# A nanobody against a ribosomal subunit interface protein

A lone glutamate stands out at this site on the ribosomal subunit interface protein from Bacteriovoracales. It is the only acidic residue on a surface of strands and loops that carries hydrophobic side chains and several lysines.

Target sequence: MKCTITFRNLDHTEALDNKIKTKSEKLTKFLGPEATIKWVCWVEKKKQYAEAIVAHKSNSFIAKAESEDLYKTMDIVLDKISGQIEHAR

Starting nanobody (VHH): EVQLVESGGGLVQPGGSLRLSCAASGGLSSIYAIGWFRQAPGKEREFVAAISIKTGISAYADSVKGRFTISADNSKNTAYLQMNSLKPEDTAVYYCAKQDGDGGRDWGQGTLVTVSS

Predicted starting complex, target first:
């Protein structure tokens, strides 16, 4: 799965980048390796936000979330996208 | 309720450019994302591009990257697909679609793009 990440007002570290890519791989079981995911992450008023667009041949899926923890926020986004994928089947 | 109307399709020569519009009658601010899809005769509908209305994050199919640009203008309640360097393979009916926050999707009626000498 091709994964790109943009941080708008967060430090971009290799460790954070690798963690995000690892979390994104949960979608591979639904879409296979040819799908792409593009993340945007930012902080606003003490909340950690993330939004992702997933693209695969005939479909696209998008979700956003926020919480106090970026990794939790990303898990919420991935759960929403997984639900959208299952409804589109 | 937001309704989508596509326009801007037509006949264009290879290498030419065309700009598609997707007007949202209820306004763009209530829409989560706008996407463009296309369907050639006898083919399945395929994803072309999408944009998040809030963040401006955009994604493209590999076949159109570098040639097509998706954008949105909230003041005109319209999303656009700028298509450059058009090829005969781009010939299709182009549909815009909106996505709700729960993954629901509503489609426009489509606009025909023909790329031919």

Numbering is sequential along each chain and follows no antibody scheme. Nothing here is measured: the structures are predicted, and each effect comes from a score computed for the predicted interface.

At the start, the binder's CDR2 lies across target Val40, Glu51 and Ile53, and CDR1 rests on target Ile62. CDR3 reaches target Ser60 and Gln84, while framework Phe37 and Phe47 meet the target loop around Asn59. Each mutant is compared with the baseline, the best design so far.

## CDR2 and CDR3 along the target's strands

The first mutant combines Ser52 to Thr in CDR2 with Gln99 to Gly in CDR3, and it ranks lower. In the baseline, Ser52 hydrogen-bonds to target Glu51, and Gln99 bonds to target Gln84 and the Ile62 backbone. Glycine cannot make those side-chain bonds, but the mutant has no reliable pose and neither mutation can be singled out.

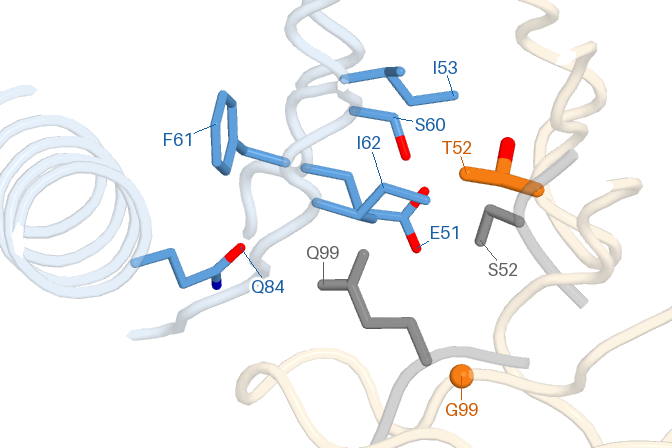
Ser52 to Thr and Gln99 to Gly near target Glu51, Ile62 and Gln84, with old side chains gray, new ones orange and target residues blue. The close-ups each come from a single predicted structure, whose polar contacts are dashed; the description keeps to bonds found in a majority of the models.

Arg105 to Lys, in CDR3, is favored by the calculation and joins the baseline. Lysine keeps arginine's hydrogen bond to the backbone of target Ser60 and adds one to Asn59. Binder Gln99 and Gly101 also gain bonds, to target Ser60 and Gln84 respectively, so the smaller cationic group may help the whole loop settle.

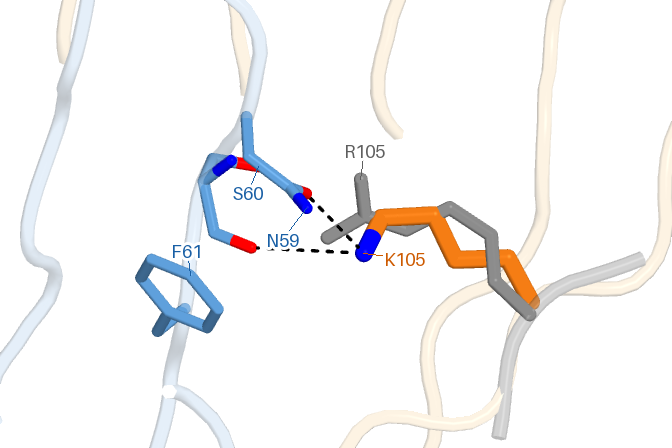
Arg105 to Lys beside target Asn59, Ser60 and Phe61.

Ser52 to Asn scores about the same, and serine stays. The amide preserves the hydrogen bond to target Glu51 and also lies against it, suggesting room for a modest polar side chain.

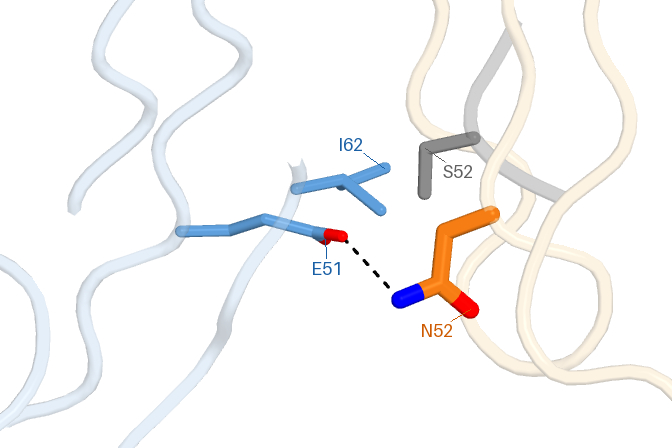
Ser52 to Asn with target Glu51 and Ile62.

## Across the three CDRs

Pairing Ala33 to Leu in CDR1 with Ile51 to Tyr in CDR2 is strongly disfavored. Ala33 sits against target Ile62, and binder Ile51 just grazes target Ile53. Either larger residue might cause crowding, but the mutant cannot be placed well enough to tell.

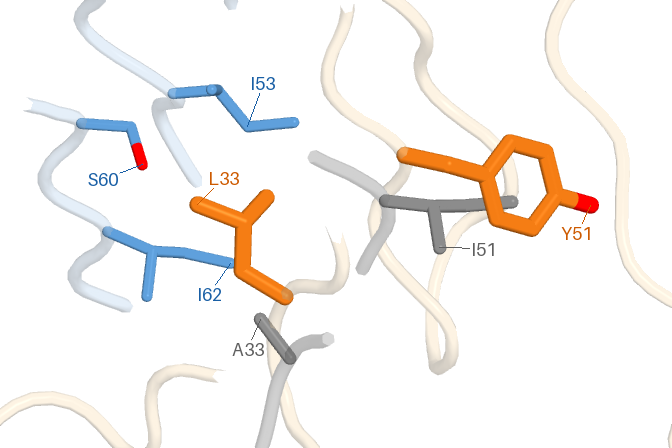
Ala33 to Leu and Ile51 to Tyr near target Ile53, Ser60 and Ile62.

In CDR3, Gly101 to Tyr with Lys105 to Asn is inferior by the score. Tyr101 retains the backbone bond to target Gln84 and adds contact with Ala63, whereas Asn105 loses both of lysine's hydrogen bonds. That loss is a plausible cause, though the tyrosine may contribute.

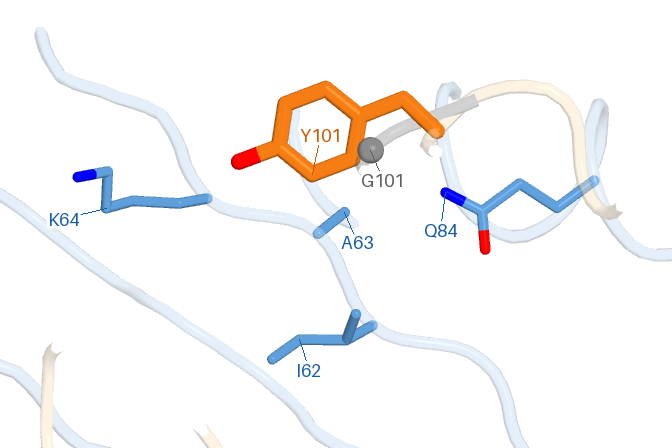
Gly101 to Tyr with target Ile62, Ala63, Lys64 and Gln84.

Thr55 to Ser in CDR2, together with Gly103 to Asp in CDR3, ranks about level and is not kept. Serine still bonds to target Arg8 and Glu51 but gives up threonine's packing against Val40, Trp42 and Glu51. Gly103 only skims target Gln84, and aspartate finds no steady partner. New contacts between binder Tyr32 and target Glu51 may offset the losses.

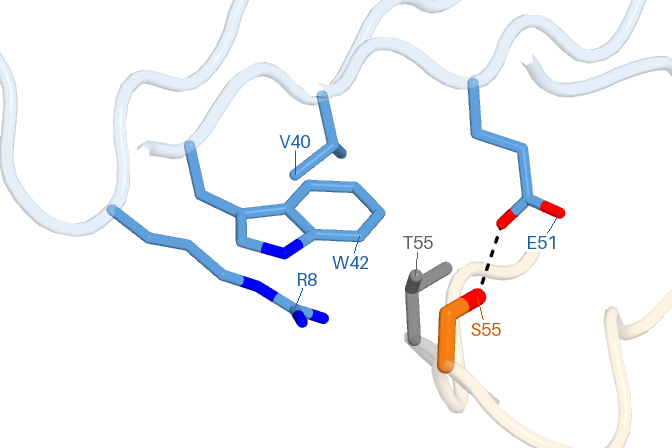
Thr55 to Ser among target Arg8, Val40, Trp42 and Glu51.

## CDR2 around the hydrophobic patch

Ile57 to Pro ranks far lower. Isoleucine covers target Val40 and Ile53, while proline reaches only Val40, and binder Phe47 and Thr55 lose contacts too. Proline probably distorts the backbone as well as covering less of the patch.

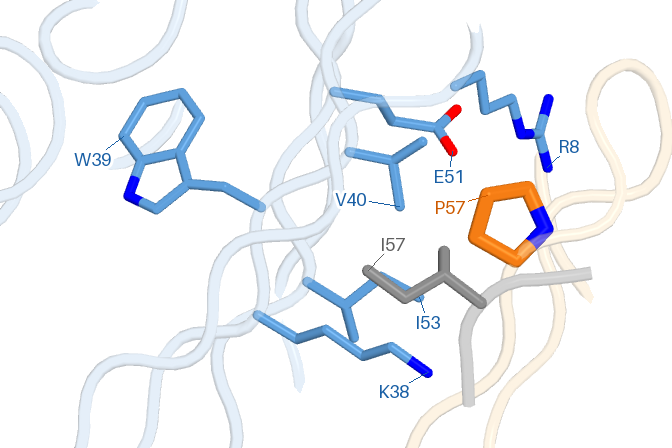
Ile57 to Pro near target Lys38, Val40 and Ile53.

Ala50 to Asp is computed to be highly unfavorable. Alanine lightly touches target Ile53 and Ser60. The mutant yields no trustworthy pose, but burying a carboxylate beside an isoleucine would likely be costly.

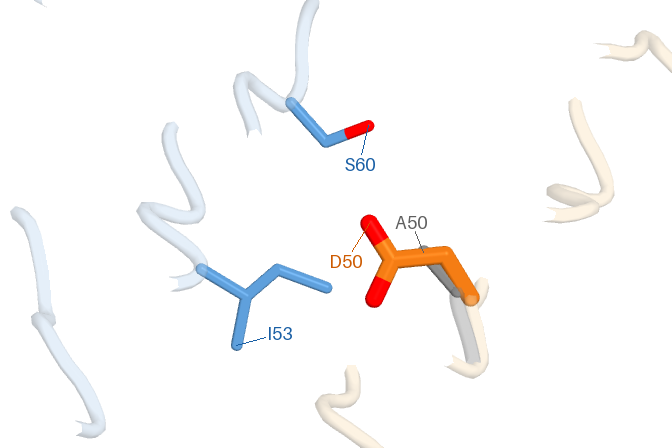
Ala50 to Asp, laid onto the baseline's pose, with target Ile53 and Ser60.

With Ser58 to Thr the score hardly moves, so the baseline stands. Both residues bond to target Lys38 through their own backbone, which presumably makes the extra methyl unimportant.

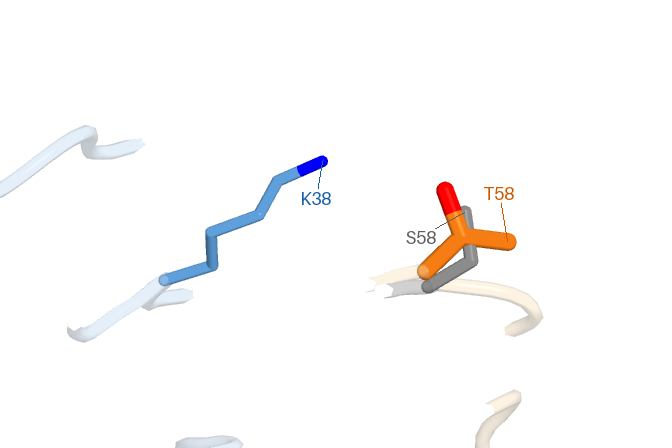
Ser58 to Thr beside target Lys38.

## The glycines of CDR3

Gly104 to Asn is superior by the score and is carried forward. Neither residue makes steady contact with the target, so the contacts do not explain the gain.

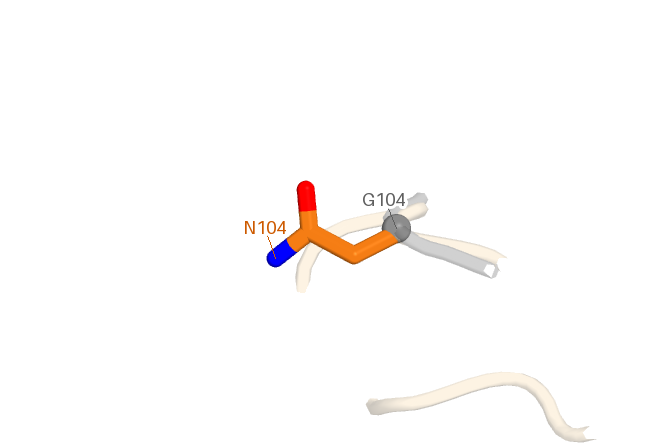
Gly104 to Asn, with no target residue close enough to draw.

The calculation disfavors Gly101 to Ser. The backbone bond to target Gln84 survives, but CDR2 contacts shift, with binder Lys54 leaving target Trp42 and binder Thr55 leaving target Val40. Perhaps the loop needs glycine's flexibility, which would also fit the earlier mutant carrying tyrosine here.

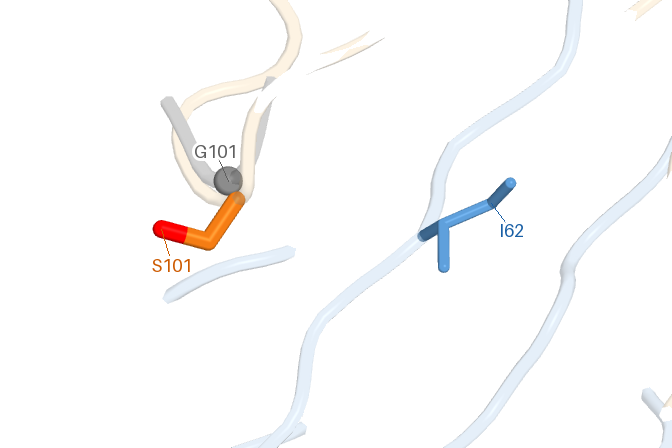
Gly101 to Ser near target Ile62.

## CDR2 facing target Glu51 and Ile53

Ala50 to Pro ranks lower. Proline makes fuller contact with target Ile53, but binder Phe47 loses its backbone bond to target Lys57, and binder Phe37 and Lys105 lose contacts with target Asn59. Closer local packing seems to come at the expense of the hold on that target loop.

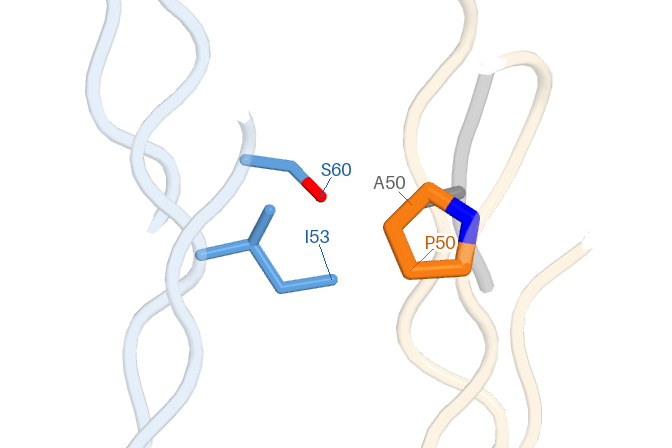
Ala50 to Pro with target Ile53 and Ser60.

Ser52 to Arg is far inferior by the score. Arginine could in principle pair with target Glu51, serine's hydrogen-bond partner, yet no dependable pose emerges. Since asparagine is tolerated, bulk is the likely problem.

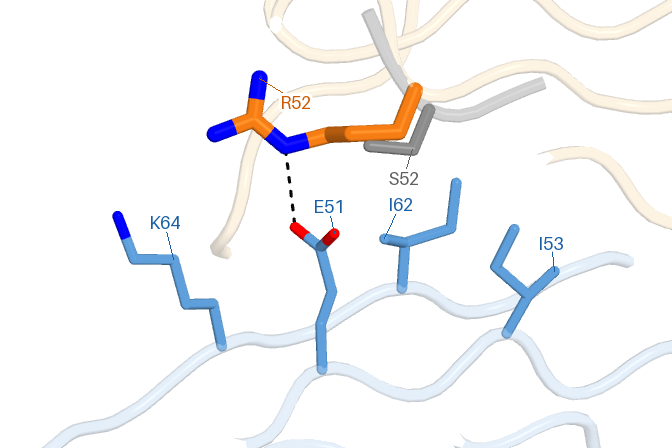
Ser52 to Arg among target Glu51, Ile53, Ile62 and Lys64.

Ser29 to Ala in CDR1 plus Lys54 to Glu in CDR2 is computed to be favorable, and both enter the baseline. Position 29 has no steady target contact in either form. Position 54 trades packing against target Trp42 for a salt bridge to target Lys64, which may outweigh the like charge of nearby Glu51. This pair alone cannot assign the credit.

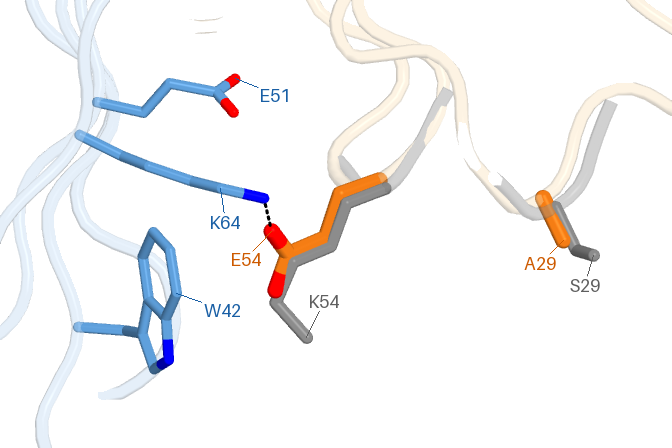
Lys54 to Glu and Ser29 to Ala, with target Trp42, Glu51 and Lys64.

## Charged side chains in CDR3 and CDR2

Asp102 to Arg leaves the ranking essentially unchanged and is not adopted. Aspartate only brushes target Gln84, and arginine brushes Gln84 and His87, so charge seems to matter little here.

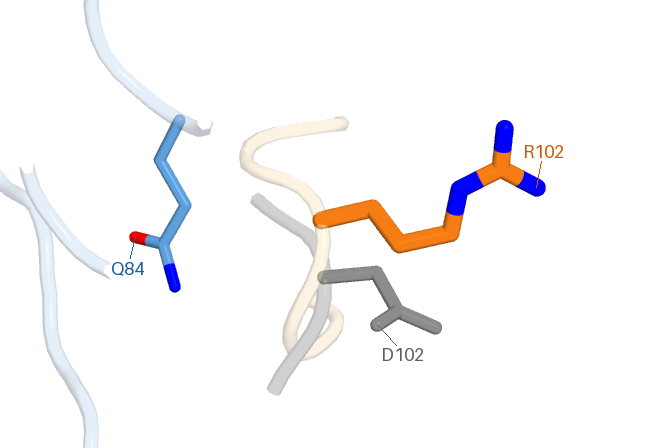
Asp102 to Arg near target Gln84.

Lys105 to Ser is heavily disfavored by the calculation. The bonds to target Asn59 and the Ser60 backbone both vanish. Serine, like asparagine, appears too short to span the gap that lysine and arginine cross.

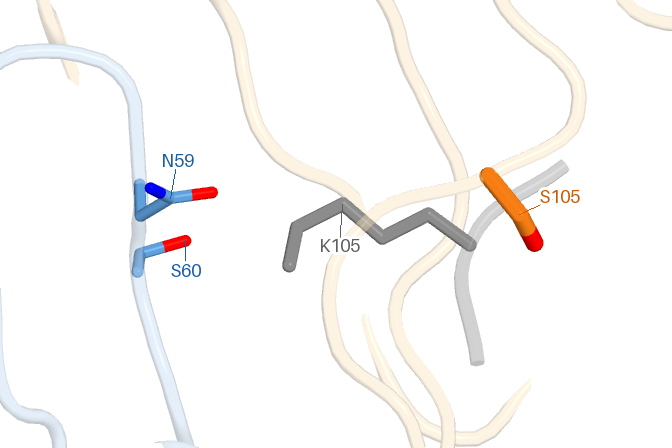
Lys105 to Ser beside target Asn59 and Ser60.

Reverting Glu54 to Lys ranks lower. The salt bridge gives way to a positive charge close to target Lys64. Because binder Ala29 remains, this isolates a predicted benefit of glutamate at 54, while the alanine's own effect stays unknown.

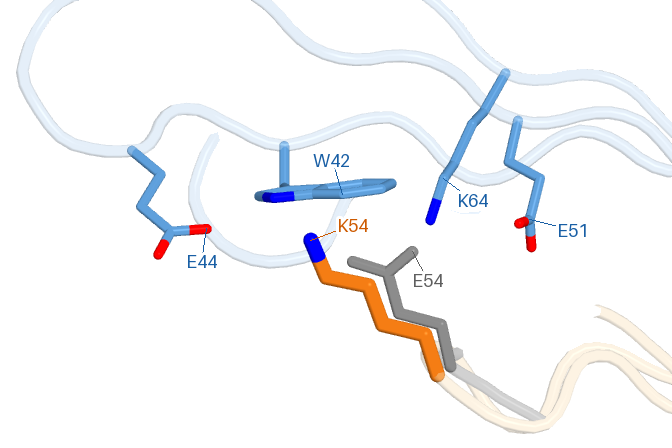
Glu54 to Lys with target Trp42, Glu44, Glu51 and Lys64.

## The whole interface

The best design carries Ser29 to Ala, Lys54 to Glu, Gly104 to Asn and Arg105 to Lys. It ranks far higher than the start, and its interface is predicted with confidence.

Final sequence: EVQLVESGGGLVQPGGSLRLSCAASGGLASIYAIGWFRQAPGKEREFVAAISIETGISAYADSVKGRFTISADNSKNTAYLQMNSLKPEDTAVYYCAKQDGDGNKDWGQGTLVTVSS

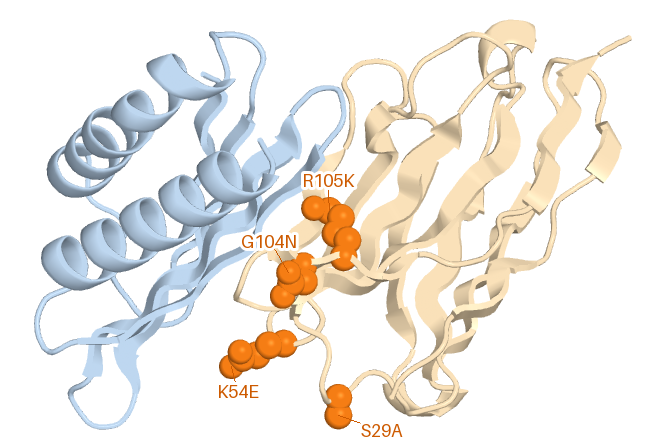
The final complex, with the target pale blue, the binder pale orange and side chains that differ from the start as orange spheres.

The predictions favor a binder with lysine at 105 to reach target Asn59 and Ser60, glutamate at 54 opposite target Lys64, and a hydrophobic isoleucine at 57 over target Val40 and Ile53. Compact polar residues at 52 and 55 suit target Glu51. Alanine is preferred at 50, glycine at 101 and, for unclear reasons, asparagine at 104. Binder Tyr32 and Ala33 cover target Ile62, binder Gln99 bonds to target Ser60, and framework Phe37 and Phe47 hold the adjoining loop, though none of these is tested alone.

The calculation argues against proline at 50 or 57, aspartate at 50, a bulky residue such as arginine at 52, a positive charge at 54 and a short side chain at 105.